# Shaping a minibinder against a Flavobacteriaceae outer membrane protein

Picture a phenylalanine flanked by glycines, with isoleucines close by along the chain. That ring marks our site on the target, an outer membrane beta-barrel domain-containing protein from Flavobacteriaceae. The structures and binding outcomes here are computational estimates, and none has been measured.

Target: MKKLLVIAALAFAGLGVVNAQEGSFNGGVNVGFPTGDTSDVSSFAMSVEANYLFDVSETFKVGPSISYLHYFGKDIEINGFGTIEVKDSGFLPVAAAARFVASEKFSVGADLGYGIGISPSGQEGAFYYRPMIGYSVSENVMLQATYTGMSKNSNTVSNFGVGAMFAL

Our 82-residue starting binder: SEKEEIKKYFKIFYILARQYGFSDEEIFEMFELAKKEGEDDDVAAFRAFFKKKGVDDPDQFLIFFAFFKKHPKELDEFLKSQ

The predicted pose of the binder on its target:
Amino acid sequence: MKKLLVIAALAFAGLGVVNAQEGSFNGGVNVGFPTGDTSDVSSFAMSVEANYLFDVSETFKVGPSISYLHYFGKDIEINGFGTIEVKDSGFLPVAAAARFVASEKFSVGADLGYGIGISPSGQEGAFYYRPMIGYSVSENVMLQATYTGMSKNSNTVSNFGVGAMFAL
Amino acid sequence: SEKEEIKKYFKIFYILARQYGFSDEEIFEMFELAKKEGEDDDVAAFRAFFKKKGVDDPDQFLIFFAFFKKHPKELDEFLKSQ
């Protein structure tokens, strides 16, 4: 697994060398609302992210992405039996990000990769995917709406999020 | 429906147990404990799974165990569908 991630990162760096080698470093923060089965065990999600996007063409950017994704656990009441306190979950997604600049203000894209399980101890990782749309409010700030999914076997952890990306 | 809500709690337990690093085999073992007759030893065995993992409050998961024992038909159906 780690060797494949390193190989993917080197391949993306190589693609950057072939092009004009211009790129942008971006950081962001997001808040998320758990969806589907995840809403039964988590009340809220937050993430911080960084990426470096190489300008492959005038409208297309691609590059590595890393983030920390945190799901806050919620109390679960079982009628007549009691209440369970669910622990928070933490993940470290490592991904390739792709962005299509649809207009001066609008971008669409996705991040694809692997969400490494960080906490609680024993948390398994999963395939990570995050389609997004972005609206640039300035040269340096883009608002974004995201759907984040992590799937392994038949289980999906997911949220719908909003956030801001900052050119750094 | 009530049956779907009952199965939802079985799925929630599965999700939480995976969070603590239990394998599928261990999780099915815990479900199977709830189907057995031998109640004193069964509660201690179930609690021991969580104590072994070092869970801060293992007794809270006895809430799930009590729930499983109250719904044996639905639990059996859930396990067969997996």

The ring is the target's Phe81, and the binder's helix 4 rests against it. Helix 1 lies across target Ile76, Val41 and Asp37. Every swap is in the binder, and each candidate is built on, and compared with, the best design so far.

## Tyrosine in place of Ile15, histidine in place of Arg18, tryptophan in place of Ile63, proline in place of Phe67

This candidate is expected to be a weaker binder. In helix 1, position 15 loses target Asp37. In helix 4, tryptophan keeps the old contacts, but position 67 loses target Ile78. Proline lacks a backbone hydrogen-bond donor and may unsettle the helix.

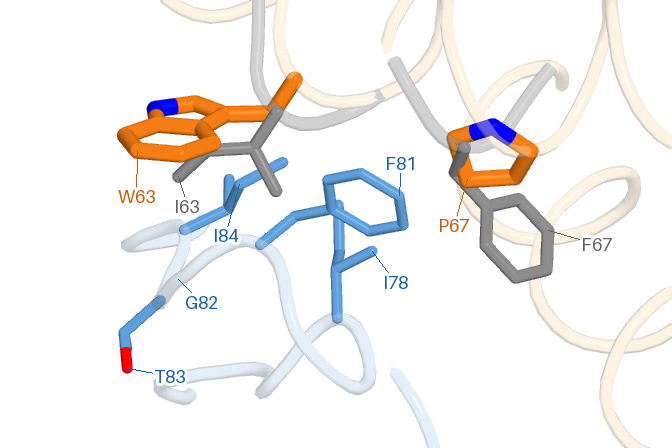
Tryptophan in place of Ile63 and proline in place of Phe67 near target Ile78 and Phe81, with old side chains gray, new ones orange and the target blue. Here and below, any dashes link polar atoms that lie close in one sampled model; only those that persist from model to model count as bonds in the text.

## Methionine in place of Tyr14, isoleucine in place of Leu16, isoleucine in place of Phe22, asparagine in place of Ala66

Weaker binding is predicted here too. Positions 14 and 22 have no steady target contact before or after. Position 16 keeps target Val86 but loses Val41, while polar Asn66 leaves target Phe81. Thinner hydrophobic packing may contribute.

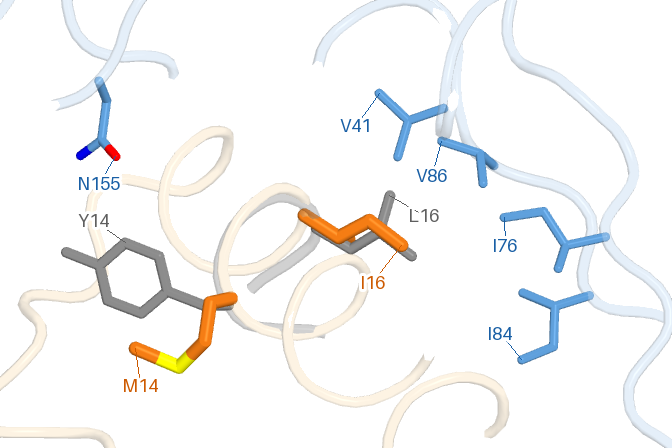
Isoleucine in place of Leu16 and methionine in place of Tyr14, with target Val41, Val86 and Asn155.

## Arginine in place of Tyr9, glutamine in place of Lys11, tryptophan in place of Leu16, tyrosine in place of Phe64

We expect a far weaker binder, and no reliable bound arrangement emerges. Tyr9, Leu16 and Phe64 all covered hydrophobic target residues, and Lys11 formed a salt bridge with target Asp37. With both helices altered, we cannot single out a cause.

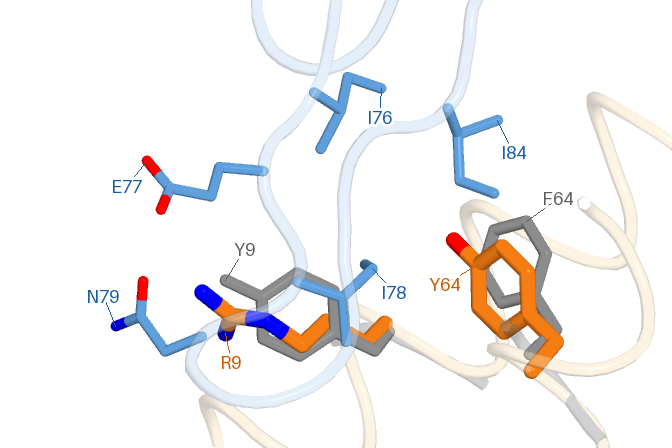
Arginine in place of Tyr9 and tyrosine in place of Phe64, with target Ile76, Ile78 and Ile84.

## Isoleucine in place of Arg18, arginine in place of Val43, methionine in place of Phe67

This one is expected to be a stronger binder, and all three swaps carry forward. Flexible, nonpolar Met67 keeps the ring's contacts with target Ile78 and Phe81. Ile18 only grazes the target, and position 43, in helix 3, stays clear. Binder Glu5 and Tyr9 gain hydrogen bonds to target Asn79, which may help.

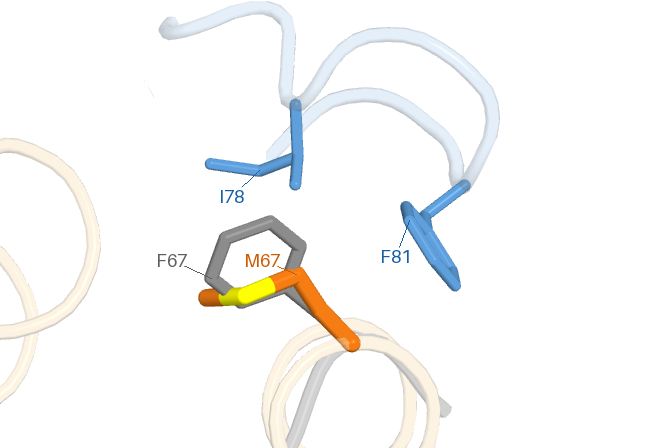
Methionine in place of Phe67, beside target Ile78 and Phe81.

## Methionine in place of Ile15, arginine in place of Ile18, glycine in place of Asp42

The prediction is a weaker binder. Met15 adds a contact with target Thr38. Arg18 pairs with target Glu124 but sits near the like charge of target Lys152, and binder Lys11 loses its salt bridge. Gly42, away from the interface, might loosen helix 3.

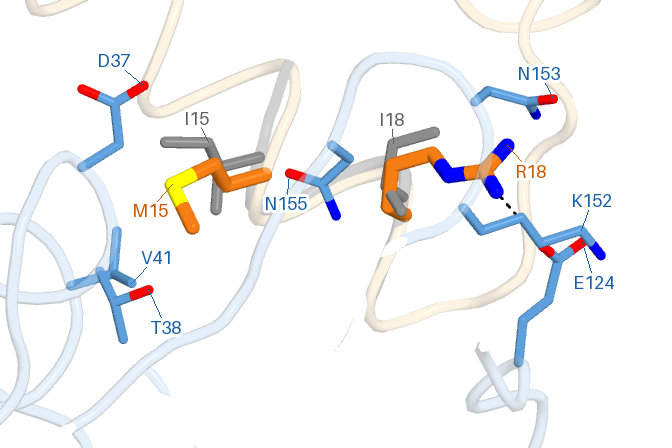
Methionine in place of Ile15 and arginine in place of Ile18, with target Thr38, Glu124 and Lys152.

## Methionine in place of Ile15, tyrosine in place of Phe65, aspartate in place of Ala66

Predicted binding is about the same, so we keep the best design so far. Met15 gives up target Val41 and binder Ile12 picks it up, perhaps an even trade. Position 65 stays out of contact, and Asp66 still meets target Phe81.

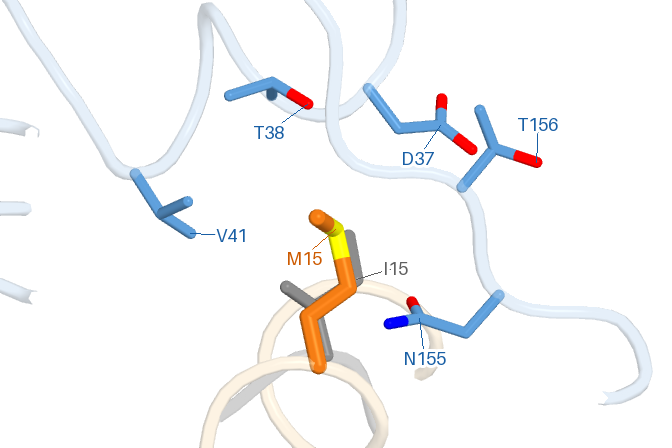
Methionine in place of Ile15, near target Asp37 and Val41.

## Methionine in place of Ile15, arginine in place of Ile18, arginine in place of Lys69

Here we expect a weaker binder. Arg18 again bridges to target Glu124, Met15 loses target Val41, and position 69 makes no steady contact. An exposed salt bridge competes with water, so it may repay little.

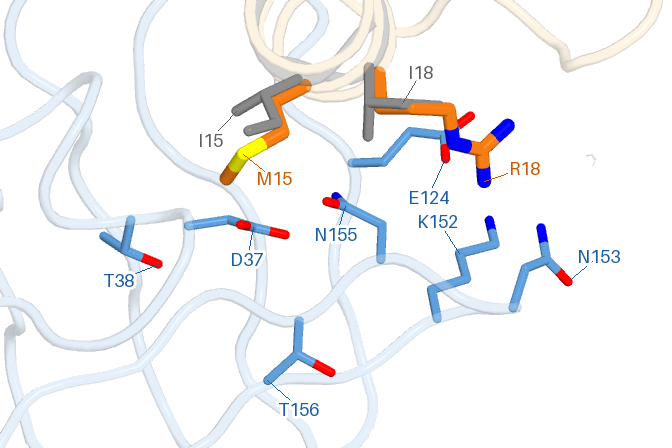
Methionine in place of Ile15 and arginine in place of Ile18, with target Asp37 and Glu124.

## Methionine in place of Gln19, glycine in place of Phe64, glutamate in place of Ala66

A far weaker binder is expected. Met19 gains packing against target Val41, Tyr71 and Val157, but the binder shifts and Glu66 only brushes target Phe81. Glycine cannot cover target Ile78 and Ile84 as Phe64 did, a likely cost even though binder Phe13 moves in.

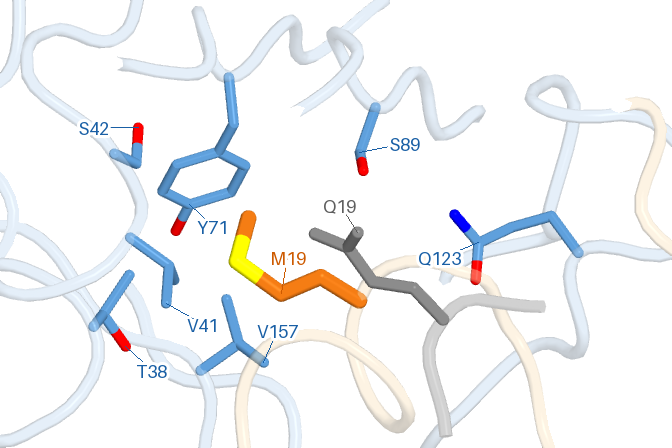
Methionine in place of Gln19, with target Val41, Tyr71 and Val157.

## Tryptophan in place of Tyr9, glutamine in place of Ile18, tryptophan in place of Ile63

Predicted binding weakens sharply, and the binder changes position. Trp9 touches target Ile76 but lacks tyrosine's hydrogen bonds to the backbone of target Glu77 and Asn79. Trp63 loses target Gly82 and Ile84, while Gln18 remains peripheral. The larger rings may fit this strand surface poorly.

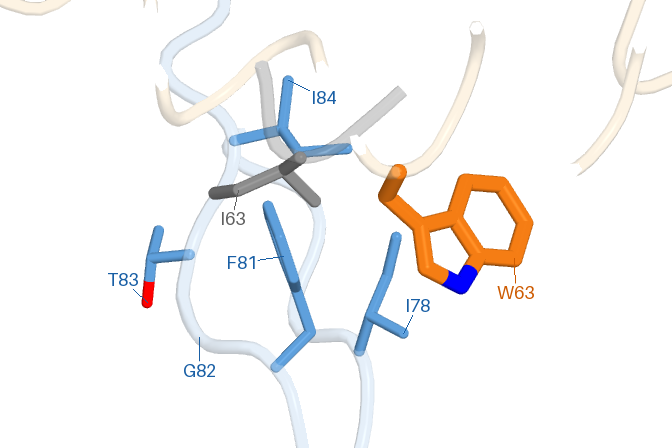
Tryptophan in place of Ile63, with target Phe81, Gly82 and Ile84.

## Isoleucine in place of Leu16, glutamate in place of Asp41, asparagine in place of His71

The candidate is expected to be a stronger binder, and becomes the best design so far. Ile16 keeps target Val86 and loses Val41, just as it did in an earlier, unsuccessful combination. Glu41 stays clear of the target, and Asn71, in a loop, only skims target Phe81. These contacts do not explain the gain.

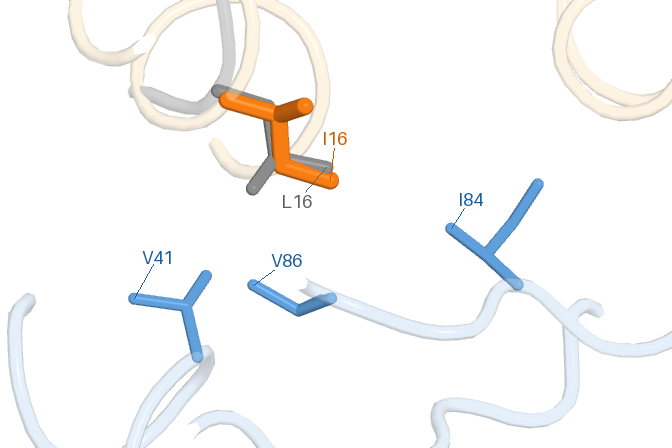
Isoleucine in place of Leu16, near target Val41 and Val86.

## Tyrosine in place of Lys11, glutamine in place of Tyr20, tyrosine in place of Ala66

This is expected to be a much weaker binder. Tyr11 reaches target Val41 and Asn155, but cannot form the salt bridge to Asp37. Position 20 loses target Pro120, and position 66 loses target Phe81. The binder shifts, and its Glu5 and Tyr9 shed their hydrogen bonds, losses that plausibly outweigh the new contacts.

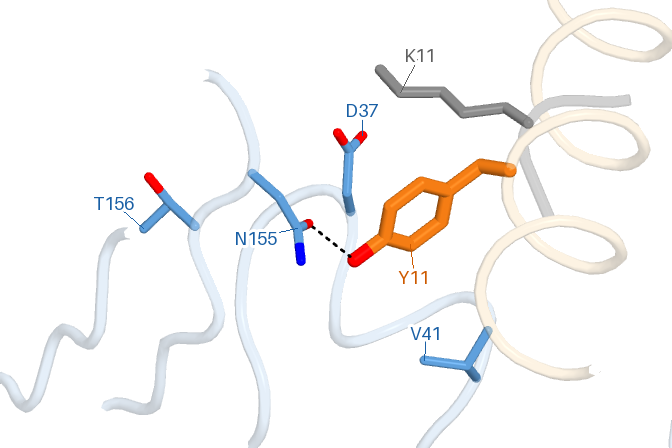
Tyrosine in place of Lys11, with target Asp37, Val41 and Asn155.

## Phenylalanine in place of Ile16, glutamate in place of Gln19, threonine in place of Ile63, methionine in place of Lys70

Binding is predicted to be far weaker, with no dependable placement on the target. Ile63 had nestled among target Ile78, Phe81, Gly82 and Ile84, which smaller, polar threonine may cover poorly. The other swaps could matter too, since Ile16 met target Val86 and Lys70 met target Phe81.

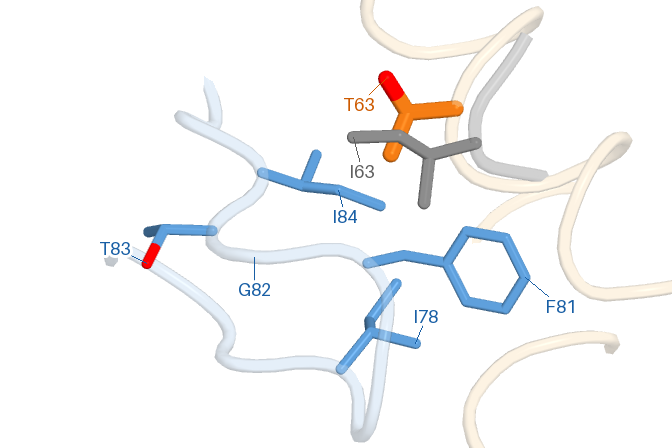
Threonine in place of Ile63, with target Ile78, Phe81 and Ile84.

## Aspartate in place of Glu5, glutamate in place of Lys11, arginine in place of Phe64

Again we expect a far weaker binder, and the complex is too uncertain to read. In the earlier arrangement, Glu11 would face the like charge of target Asp37, and Arg64 would put charge against target Ile78 and Ile84. Shorter Asp5 might miss target Asn79.

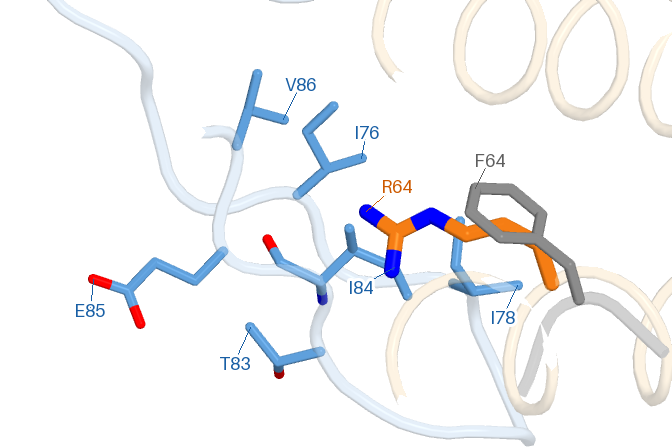
Arginine in place of Phe64, laid onto the earlier design's pose near target Ile78 and Ile84.

## Leucine in place of Ile6, phenylalanine in place of Lys7, methionine in place of Ile15, tyrosine in place of Phe61

A stronger binder is expected, and we keep all four swaps. Positions 6 and 7 make no steady contact, Tyr61 grazes target Ile84, and Met15 holds both target Asp37 and Val41. Met67 loses target Ile78, but binder Ile12 gains target Val41, Tyr14 meets target Asn155, and Gln19 hydrogen-bonds to the backbone of target Lys87. Helix 1 may sit better, though Met15's mixed history denies it sole credit.

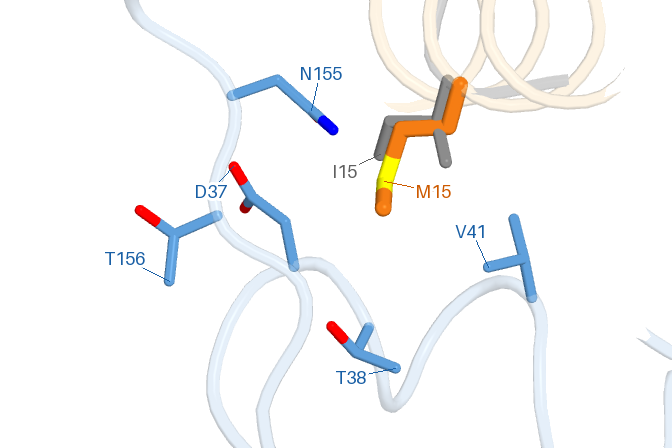
Methionine in place of Ile15, beside target Asp37 and Val41.

## Leucine in place of Glu5, arginine in place of Ile18, glutamate in place of Asp59

This candidate is expected to be a weaker binder. Leucine cannot make Glu5's hydrogen bond to target Asn79, and position 59 stays out of contact. Arg18 bridges to target Glu124 but again approaches Lys152, possibly offsetting the attraction.

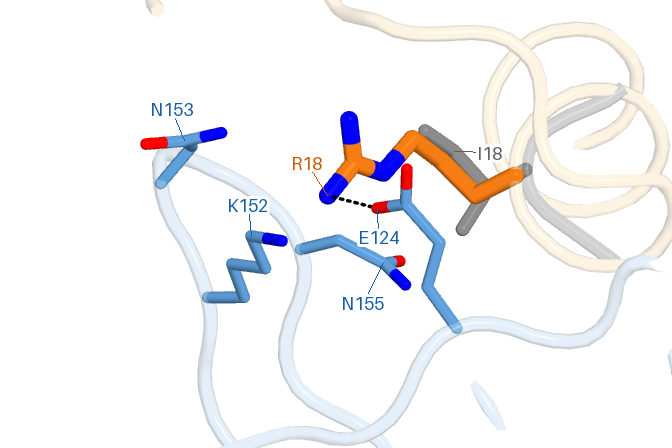
Arginine in place of Ile18, with target Glu124, Lys152 and Asn155.

## What this target wants

The overall best is the candidate that brought in Leu6, Phe7, Met15 and Tyr61. It is expected to be a far stronger binder than the start, and its modelled interface is confident.

Final design: SEKEELFKYFKIFYMIAIQYGFSDEEIFEMFELAKKEGEDEDRAAFRAFFKKKGVDDPDQYLIFFAMFKKNPKELDEFLKSQ

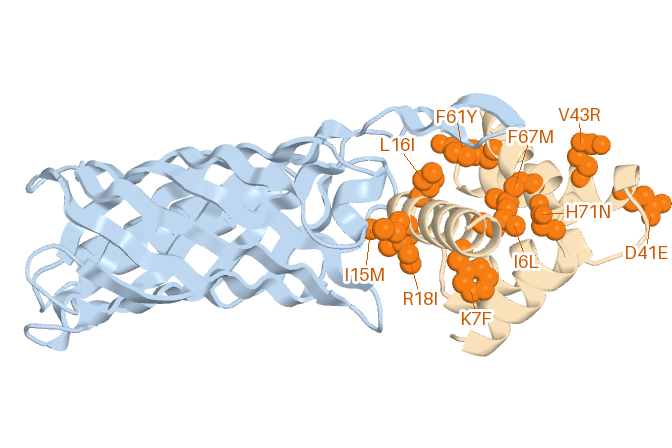
The final complex, with the target pale blue, the binder pale orange and side chains that differ from the start as orange spheres.

Because swaps came in groups, the lessons are inferences. In helix 4, the predictions favor hydrophobic cover for target Ile78, Phe81 and Ile84: branched Ile63, aromatic Phe64 and nonpolar Met67, with Ala66 and Lys70 alongside.

In helix 1, they favor nonpolar Ile12, Met15 and Ile16 over target Val41, Ile76 and Val86, and Tyr20 against target Pro120. Around that packing, binder Lys8 and Lys11 supply positive charge for target Asp40 and Asp37. Binder Glu5 and Tyr9 hydrogen-bond to target Asn79, and Gln19 to target Lys87 and Ser89.

The predictions discourage replacing binder Tyr9, Lys11, Ile63 or Phe64, putting proline in helix 4, and restoring arginine at position 18, whose salt bridge never accompanies a predicted gain.